User: Which surface does this nanobody cover on osmotically-inducible protein Y from Pseudoxanthomonas helianthi?

Target: MPQKDSEQPLDDSMITTKVKAEMLAAKDVPGTKIEVKTVNGVVSLTGDVRSQAEADRAAEVARKVKGVANVDASGLKVVPDAGEMPKK

Starting nanobody: QVQLVESGGGLVQAGDSLRLSCAASGRNVIFLFMGWFRQAPGKERERVASINDLFDRIDYADSVKGRFTISRDNAKRTLYLQMNTLKPEDTAVYYCAAIDVDPQLYWGQGTQVTVSS

Predicted complex (target, then binder):
């Protein structure tokens, strides 16, 4: 259920796709553990990272995607050596 | 709807080559990102190579640059990974991943690659 209705759902969907693809492609970002949601150009990142550096890197990657108005990375949790496999 | 199926893994000697395939089946969707990932026992899944159509870019992990080549045959809906000069460190389960326009993220079941010295 959306907590806030998007006024640009197609643009938000494409932003999510671009950010998710960049998360999976990025060298120092555990993109398989990060969920991406976009509402009115605000990208929310949630999931587990191994360090604050990985969290900062993920936010930076998202910020560089065209159309991103802001990035909310507060949902990223630092979990050193978590070791869990990604879930579908 | 959409299934990704990897093949081409096996047990080989250091220095050998292998070619992995990832065939997409089911509903005919357009993928905007496809990639190969690998996971060795006790390690996190890592990115090996990807084709990112959204940014017209191919990326490789530093550890495989010059040895691995990603490619795709859109007519066959198949992604490939040519792995040359294999090393024991390349031993892992290799996974195919793809993102469509919805977006939906799809993962294959994985194919084991084992490289003995």
């Amino acid at each position: 259920m959306p907590q806030k209705d998007s006024e640009q759902p197609l643009d938000d969907s494409m932003i999510t796709t671009k950010v998710k693809a960049e998360m999976l492609a990025a060298k120092d970002v555990p993109g398989t553990k990060i969920e991406v949601k976009t509402v009115n150009g605000v990208v929310s990142l949630t999931g587990d990272v191994r360090s604050q550096a990985e969290a900062d890197r993920a936010a930076e990657v998202a910020r560089k995607v065209k159309g991103v108005a802001n990035v909310d990375a507060s949902g990223l949790k630092v979990v050193p050596d978590a070791g869990e496999m990604p879930k579908k | 709807q959409v299934q990704l199926v990897e093949s081409g893994g096996g047990l080989v000697q250091a220095g050998d080559s292998l070619r992995l395939s990832c065939a997409a089946s089911g509903r005919n969707v357009i993928f905007l990102f496809m990639g190969w990932f690998r996971q060795a026992p006790g390690k996190e899944r890592e990115r090996v190579a990807s084709i990112n159509d959204l940014f017209d870019r191919i990326d490789y992990a530093d550890s495989v640059k010059g040895r691995f080549t990603i490619s795709r045959d859109n007519a066959k809906r198949t992604l490939y990974l040519q792995m040359n000069t294999l090393k024991p460190e390349d031993t892992a389960v290799y996974y195919c991943a793809a993102i469509d326009v919805d977006p939906q993220l799809y993962w294959g079941q994985g194919t084991q690659v084992t490289v003995s010295s």

Expert: Mainly a helical stretch from target S13 to A25, plus K27, T32 and K33 beyond it. Numbering is sequential along each chain, not by an antibody scheme. All structures and binding outcomes here are computed predictions, with nothing measured experimentally.

User: With the starting design as the reference, should L54D+D59M go into affinity maturation?

Expert: No, it is predicted to undermine binding. In CDR2, L54 rests against target T17 and K18, while D59 only grazes target A25. The candidate has no reliable pose. Losing leucine's nonpolar contact may hurt, but the edits aren't separated.

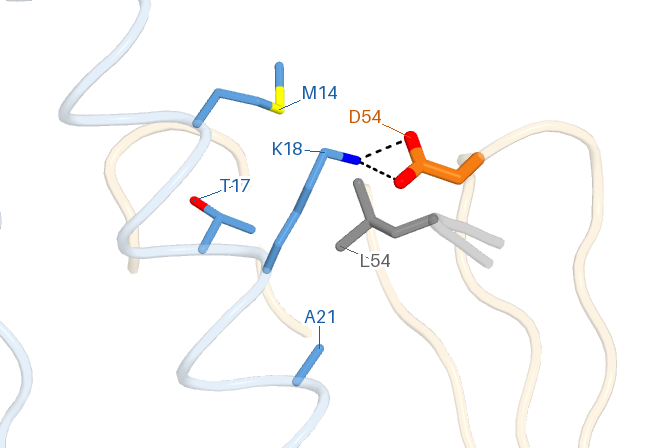
L54D near target M14, T17, K18 and A21, with the old side chain gray, the new one orange and target residues blue. Only one of the repeated predictions is pictured each time, with dashes for its possible hydrogen bonds; the text goes by what most predictions agree on, which may be fewer bonds.

User: Tell me if V101D compromises binding.

Expert: No, predicted binding is about the same. CDR3's V101 only brushes target S13 and T17, so there is probably little to lose. The aspartate finds no steady partner, and binder E44 stops packing against target R50. The reference stays.

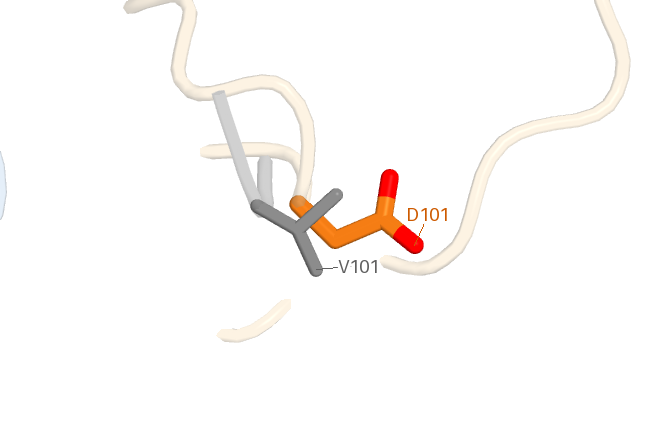
V101D, with the old binder laid onto the new pose and no target residue close enough to draw.

User: Does N52D leave binding intact?

Expert: No, it impairs predicted binding. CDR2's N52 hydrogen-bonds to target E22, and the candidate can't be placed confidently. Aspartate probably hurts by replacing a hydrogen-bond donor with a negative charge beside that glutamate.

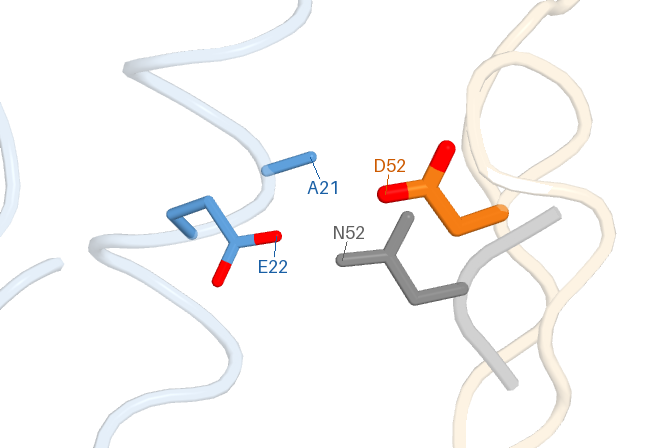
N52D beside target A21 and E22.

User: Is F33Y+F55I+Y106H a gain or a loss?

Expert: A predicted loss. CDR1's F33 sits on target A21 and L24, CDR2's F55 lies against target K18 and E22, and CDR3's Y106 has no lasting contact. The new pose is uncertain. A hydroxyl at 33 may suit that nonpolar patch poorly, though any of the edits could be responsible.

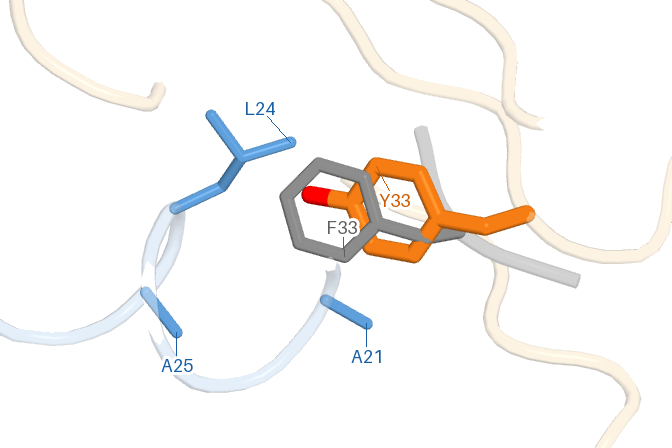
F33Y with target A21, L24 and A25.

User: Rate S50G+N52T+P103T for binding.

Expert: Harmful, by prediction. In the reference, binder S50 in CDR2 skims target A25, N52 bonds to target E22, and CDR3's P103 leans on target T16 and T17. With two loops altered and no dependable pose, the cause stays open.

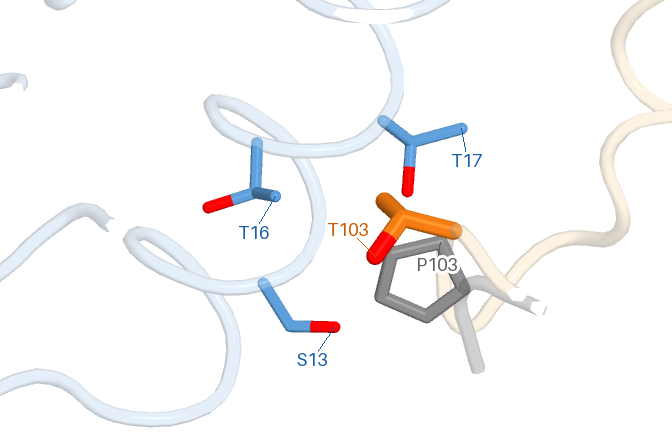
P103T laid onto the earlier design's pose, with target S13, T16 and T17.

User: What happens to binding with P103L alone?

Expert: It is expected to go down. Proline's contact with target T16 and T17 gives way to an unsettled pose. Leucine may be too bulky this close to the helix.

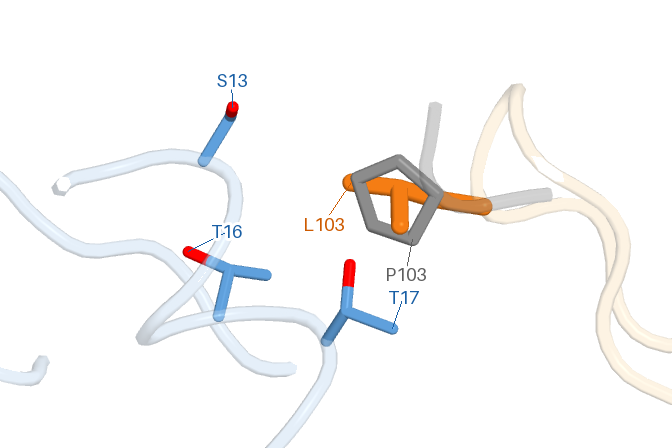
P103L near target S13, T16 and T17.

User: Should I99L+P103A go forward?

Expert: Yes, it boosts predicted binding and becomes the reference. In CDR3, I99 touches target K20, A21 and L24, whereas L99 touches T17, K20 and A21. A103 packs against target T17, and the backbones of binder A103 and V101 now both hydrogen-bond to it. Alanine is small and, unlike proline, has a backbone NH, which may help the loop settle, but neither edit is tested alone.

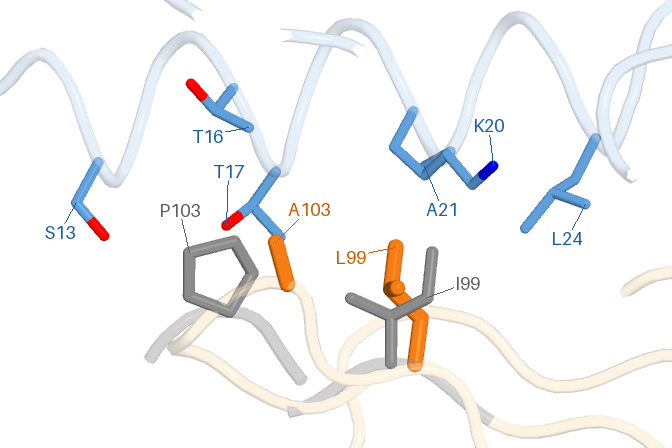
I99L+P103A among target S13, T16, T17, K20, A21 and L24.

User: Tell me if L32N+F33L+F55N compromises binding.

Expert: Yes, predicted binding falls sharply. In the reference, CDR1's L32 contacts target M14, F33 covers target A21 and L24, and F55 meets target K18 and E22. No credible pose remains. Removing two aromatic rings and a leucine together plausibly strips away too much packing.

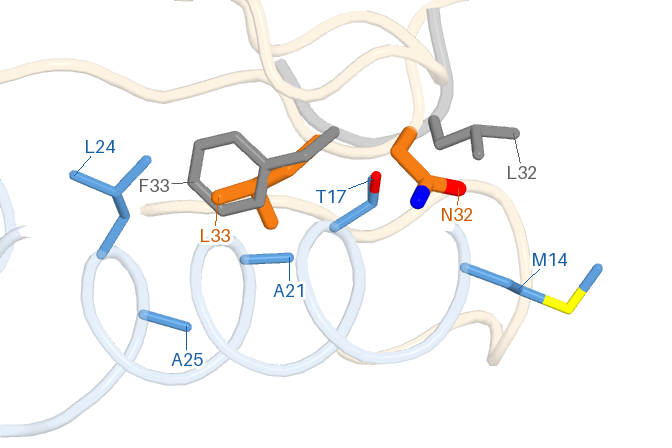
F33L+L32N with target M14, T17, A21, L24 and A25.

User: Does R57N+L99Y+A103N leave binding intact?

Expert: No, it is modelled as far weaker, with no trustworthy pose. Asparagine can't reproduce the salt bridge from CDR2's R57 to target E22. Larger side chains at 99 and 103 may also crowd the helix around target T17 and A21.

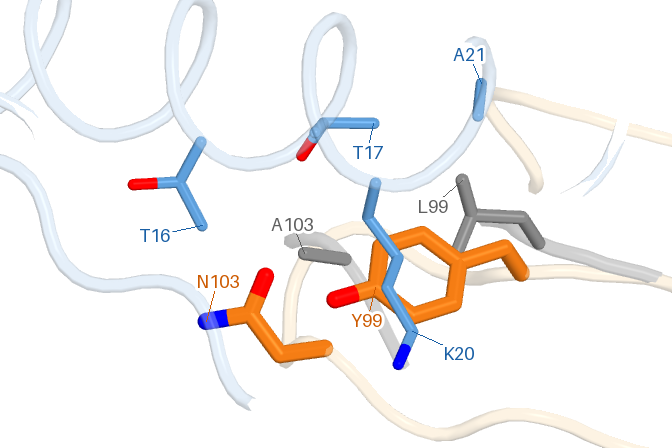
L99Y+A103N near target T16, T17, K20 and A21.

User: Is L32A a gain or a loss?

Expert: A predicted gain, and the new reference. The leucine lies against target M14, while alanine merely grazes target T17. The contacts don't explain why less packing helps.

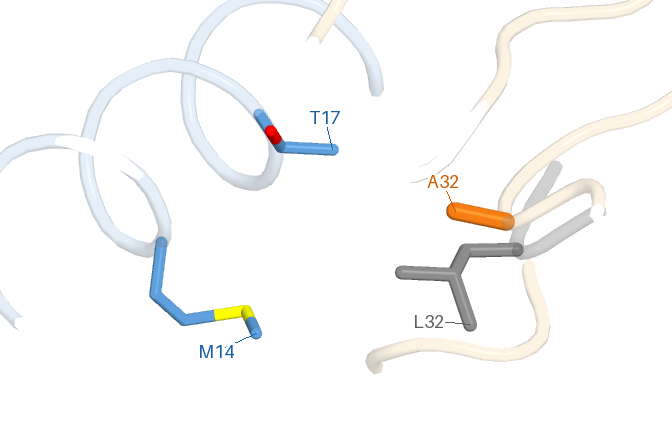
L32A beside target M14 and T17.

User: Rate N52D+L105R.

Expert: Very harmful in the prediction, and the pose is unresolved. N52D again puts an acid by target E22, and CDR3's L105 trades its nonpolar contact with target L24 for a charged side chain. N52D scores as a loss alone in the starting design, so the arginine's share is unclear.

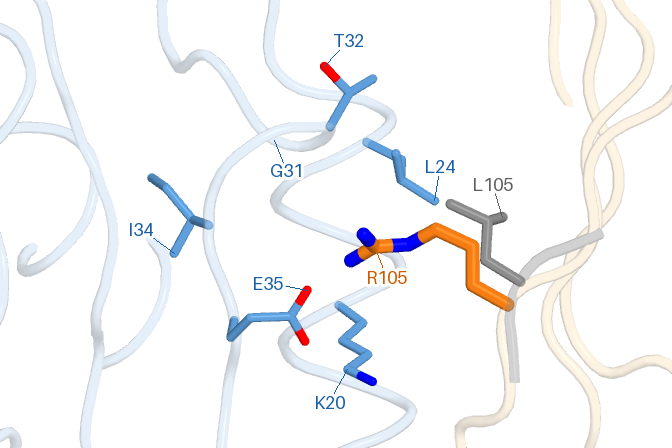
L105R with target K20, L24, G31, T32, I34 and E35.

User: What happens with L54Q?

Expert: Predicted binding stays put, and so does the reference. Glutamine keeps leucine's contact with target K18 but not T17, and binder E44 loses a salt bridge to target R50. Position 54 apparently tolerates a neutral polar side chain.

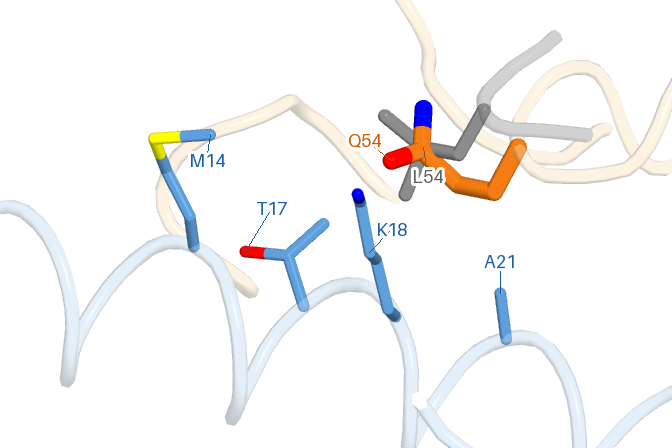
L54Q near target M14, T17, K18 and A21.

User: Should N52L+L54Y+F55S go forward?

Expert: Yes, predicted binding improves, making this the reference. L52 gives up asparagine's hydrogen bond to target E22 and packs on target A21 and A25. Y54 lies along target K18, A21 and E22 and hydrogen-bonds to E22, while S55 loses phenylalanine's contacts. Tyrosine seems to take over both old roles, freeing 52 to cover the alanines, though the credit belongs to the set. In the framework, R47 gains contact with target A25, F37 leaves target L24, and E44 leaves target R50.

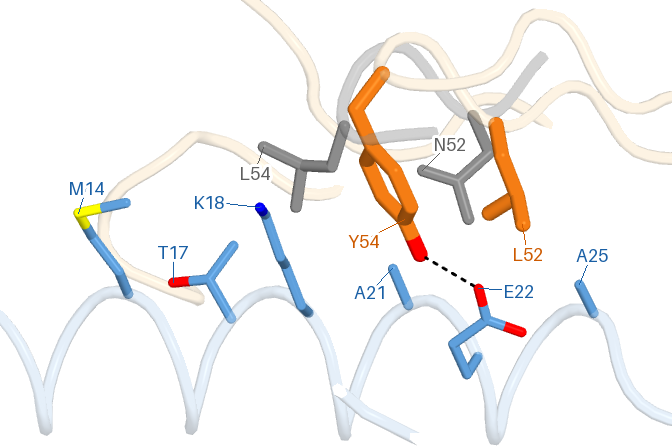
L54Y+N52L with target M14, T17, K18, A21, E22 and A25.

User: Tell me if M34L+Q104E compromises binding.

Expert: No, it is predicted to remain intact, with no gain to carry forward. Neither position 34 in CDR1 nor 104 in CDR3 holds a steady target contact, before or after.

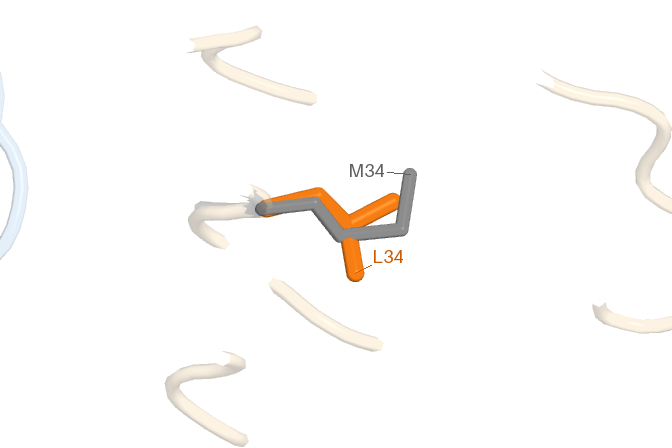
M34L, with no target residue close enough to draw.

User: Does F33V+L99G leave binding intact?

Expert: No, computed binding drops steeply and the pose becomes unreliable. Binder F33 covers target A21, L24 and A25, and L99 covers target K20, A21 and L24. Shrinking both probably hollows out the interface's nonpolar center.

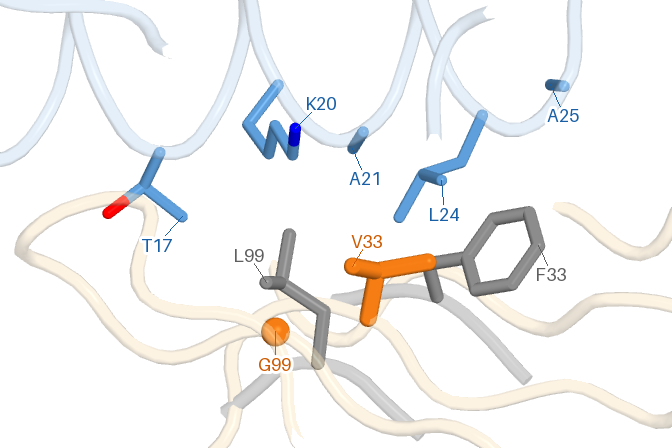
F33V+L99G with target T17, K20, A21, L24 and A25.

User: Is Q104E alone a gain or a loss?

Expert: Neither, by prediction, so the reference stands. Like glutamine, glutamate doesn't steadily engage the target, which probably makes its charge unimportant here.

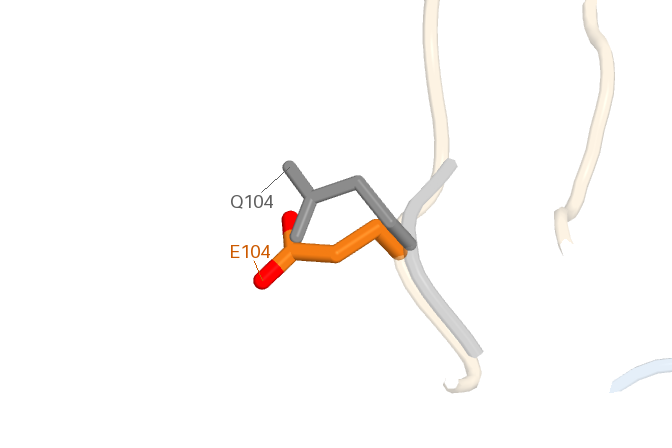
Q104E, with no target residue near enough to show.

User: Rate M34L alone.

Expert: Neutral, as modelled. Neither side chain keeps contact with the target. Binder E44 regains its salt bridge to target R50, without an evident benefit.

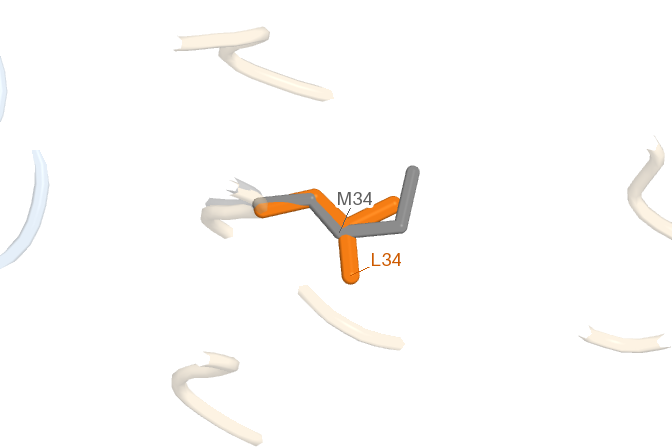
M34L, with no target residue within drawing range.

User: Which design is best overall?

Expert: The reference carrying L32A+N52L+L54Y+F55S+I99L+P103A. It has a confident modelled interface and far better predicted binding than the start.

Final nanobody: QVQLVESGGGLVQAGDSLRLSCAASGRNVIFAFMGWFRQAPGKERERVASILDYSDRIDYADSVKGRFTISRDNAKRTLYLQMNTLKPEDTAVYYCAALDVDAQLYWGQGTQVTVSS

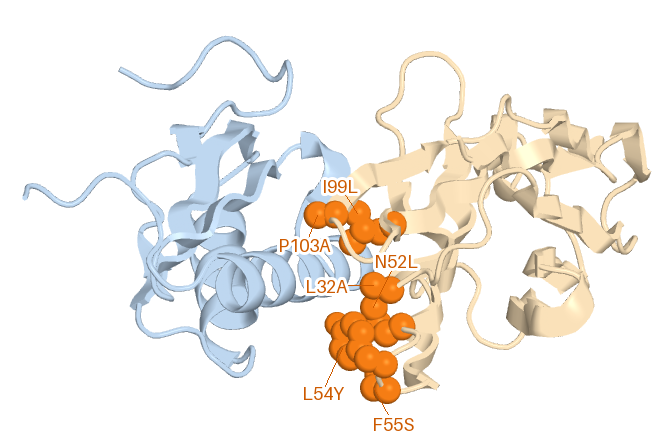
The whole final complex, target pale blue and binder pale orange, with side chains that differ from the start as orange spheres.

User: What does this target want from a binder?

Expert: The predictions favor nonpolar cover over target A21, L24 and A25, supplied by binder F33, L52, L99 and L105. Target E22 suits hydrogen-bond donors and positive charge, here Y54 and R57. Alanine is favored at binder 32, and a small residue at 103 goes with backbone hydrogen bonds from CDR3 to target T17. The framework completes the interface: acidic E44 and D62 pair with target K33 and K27, R47 holds target A25, and F37 and W107 rest on target T32.

The predictions argue against an acid at binder 52, bulk at 103, and shrinking 33 and 99 together. The edits tried at binder 34, 101 and 104 make little predicted difference.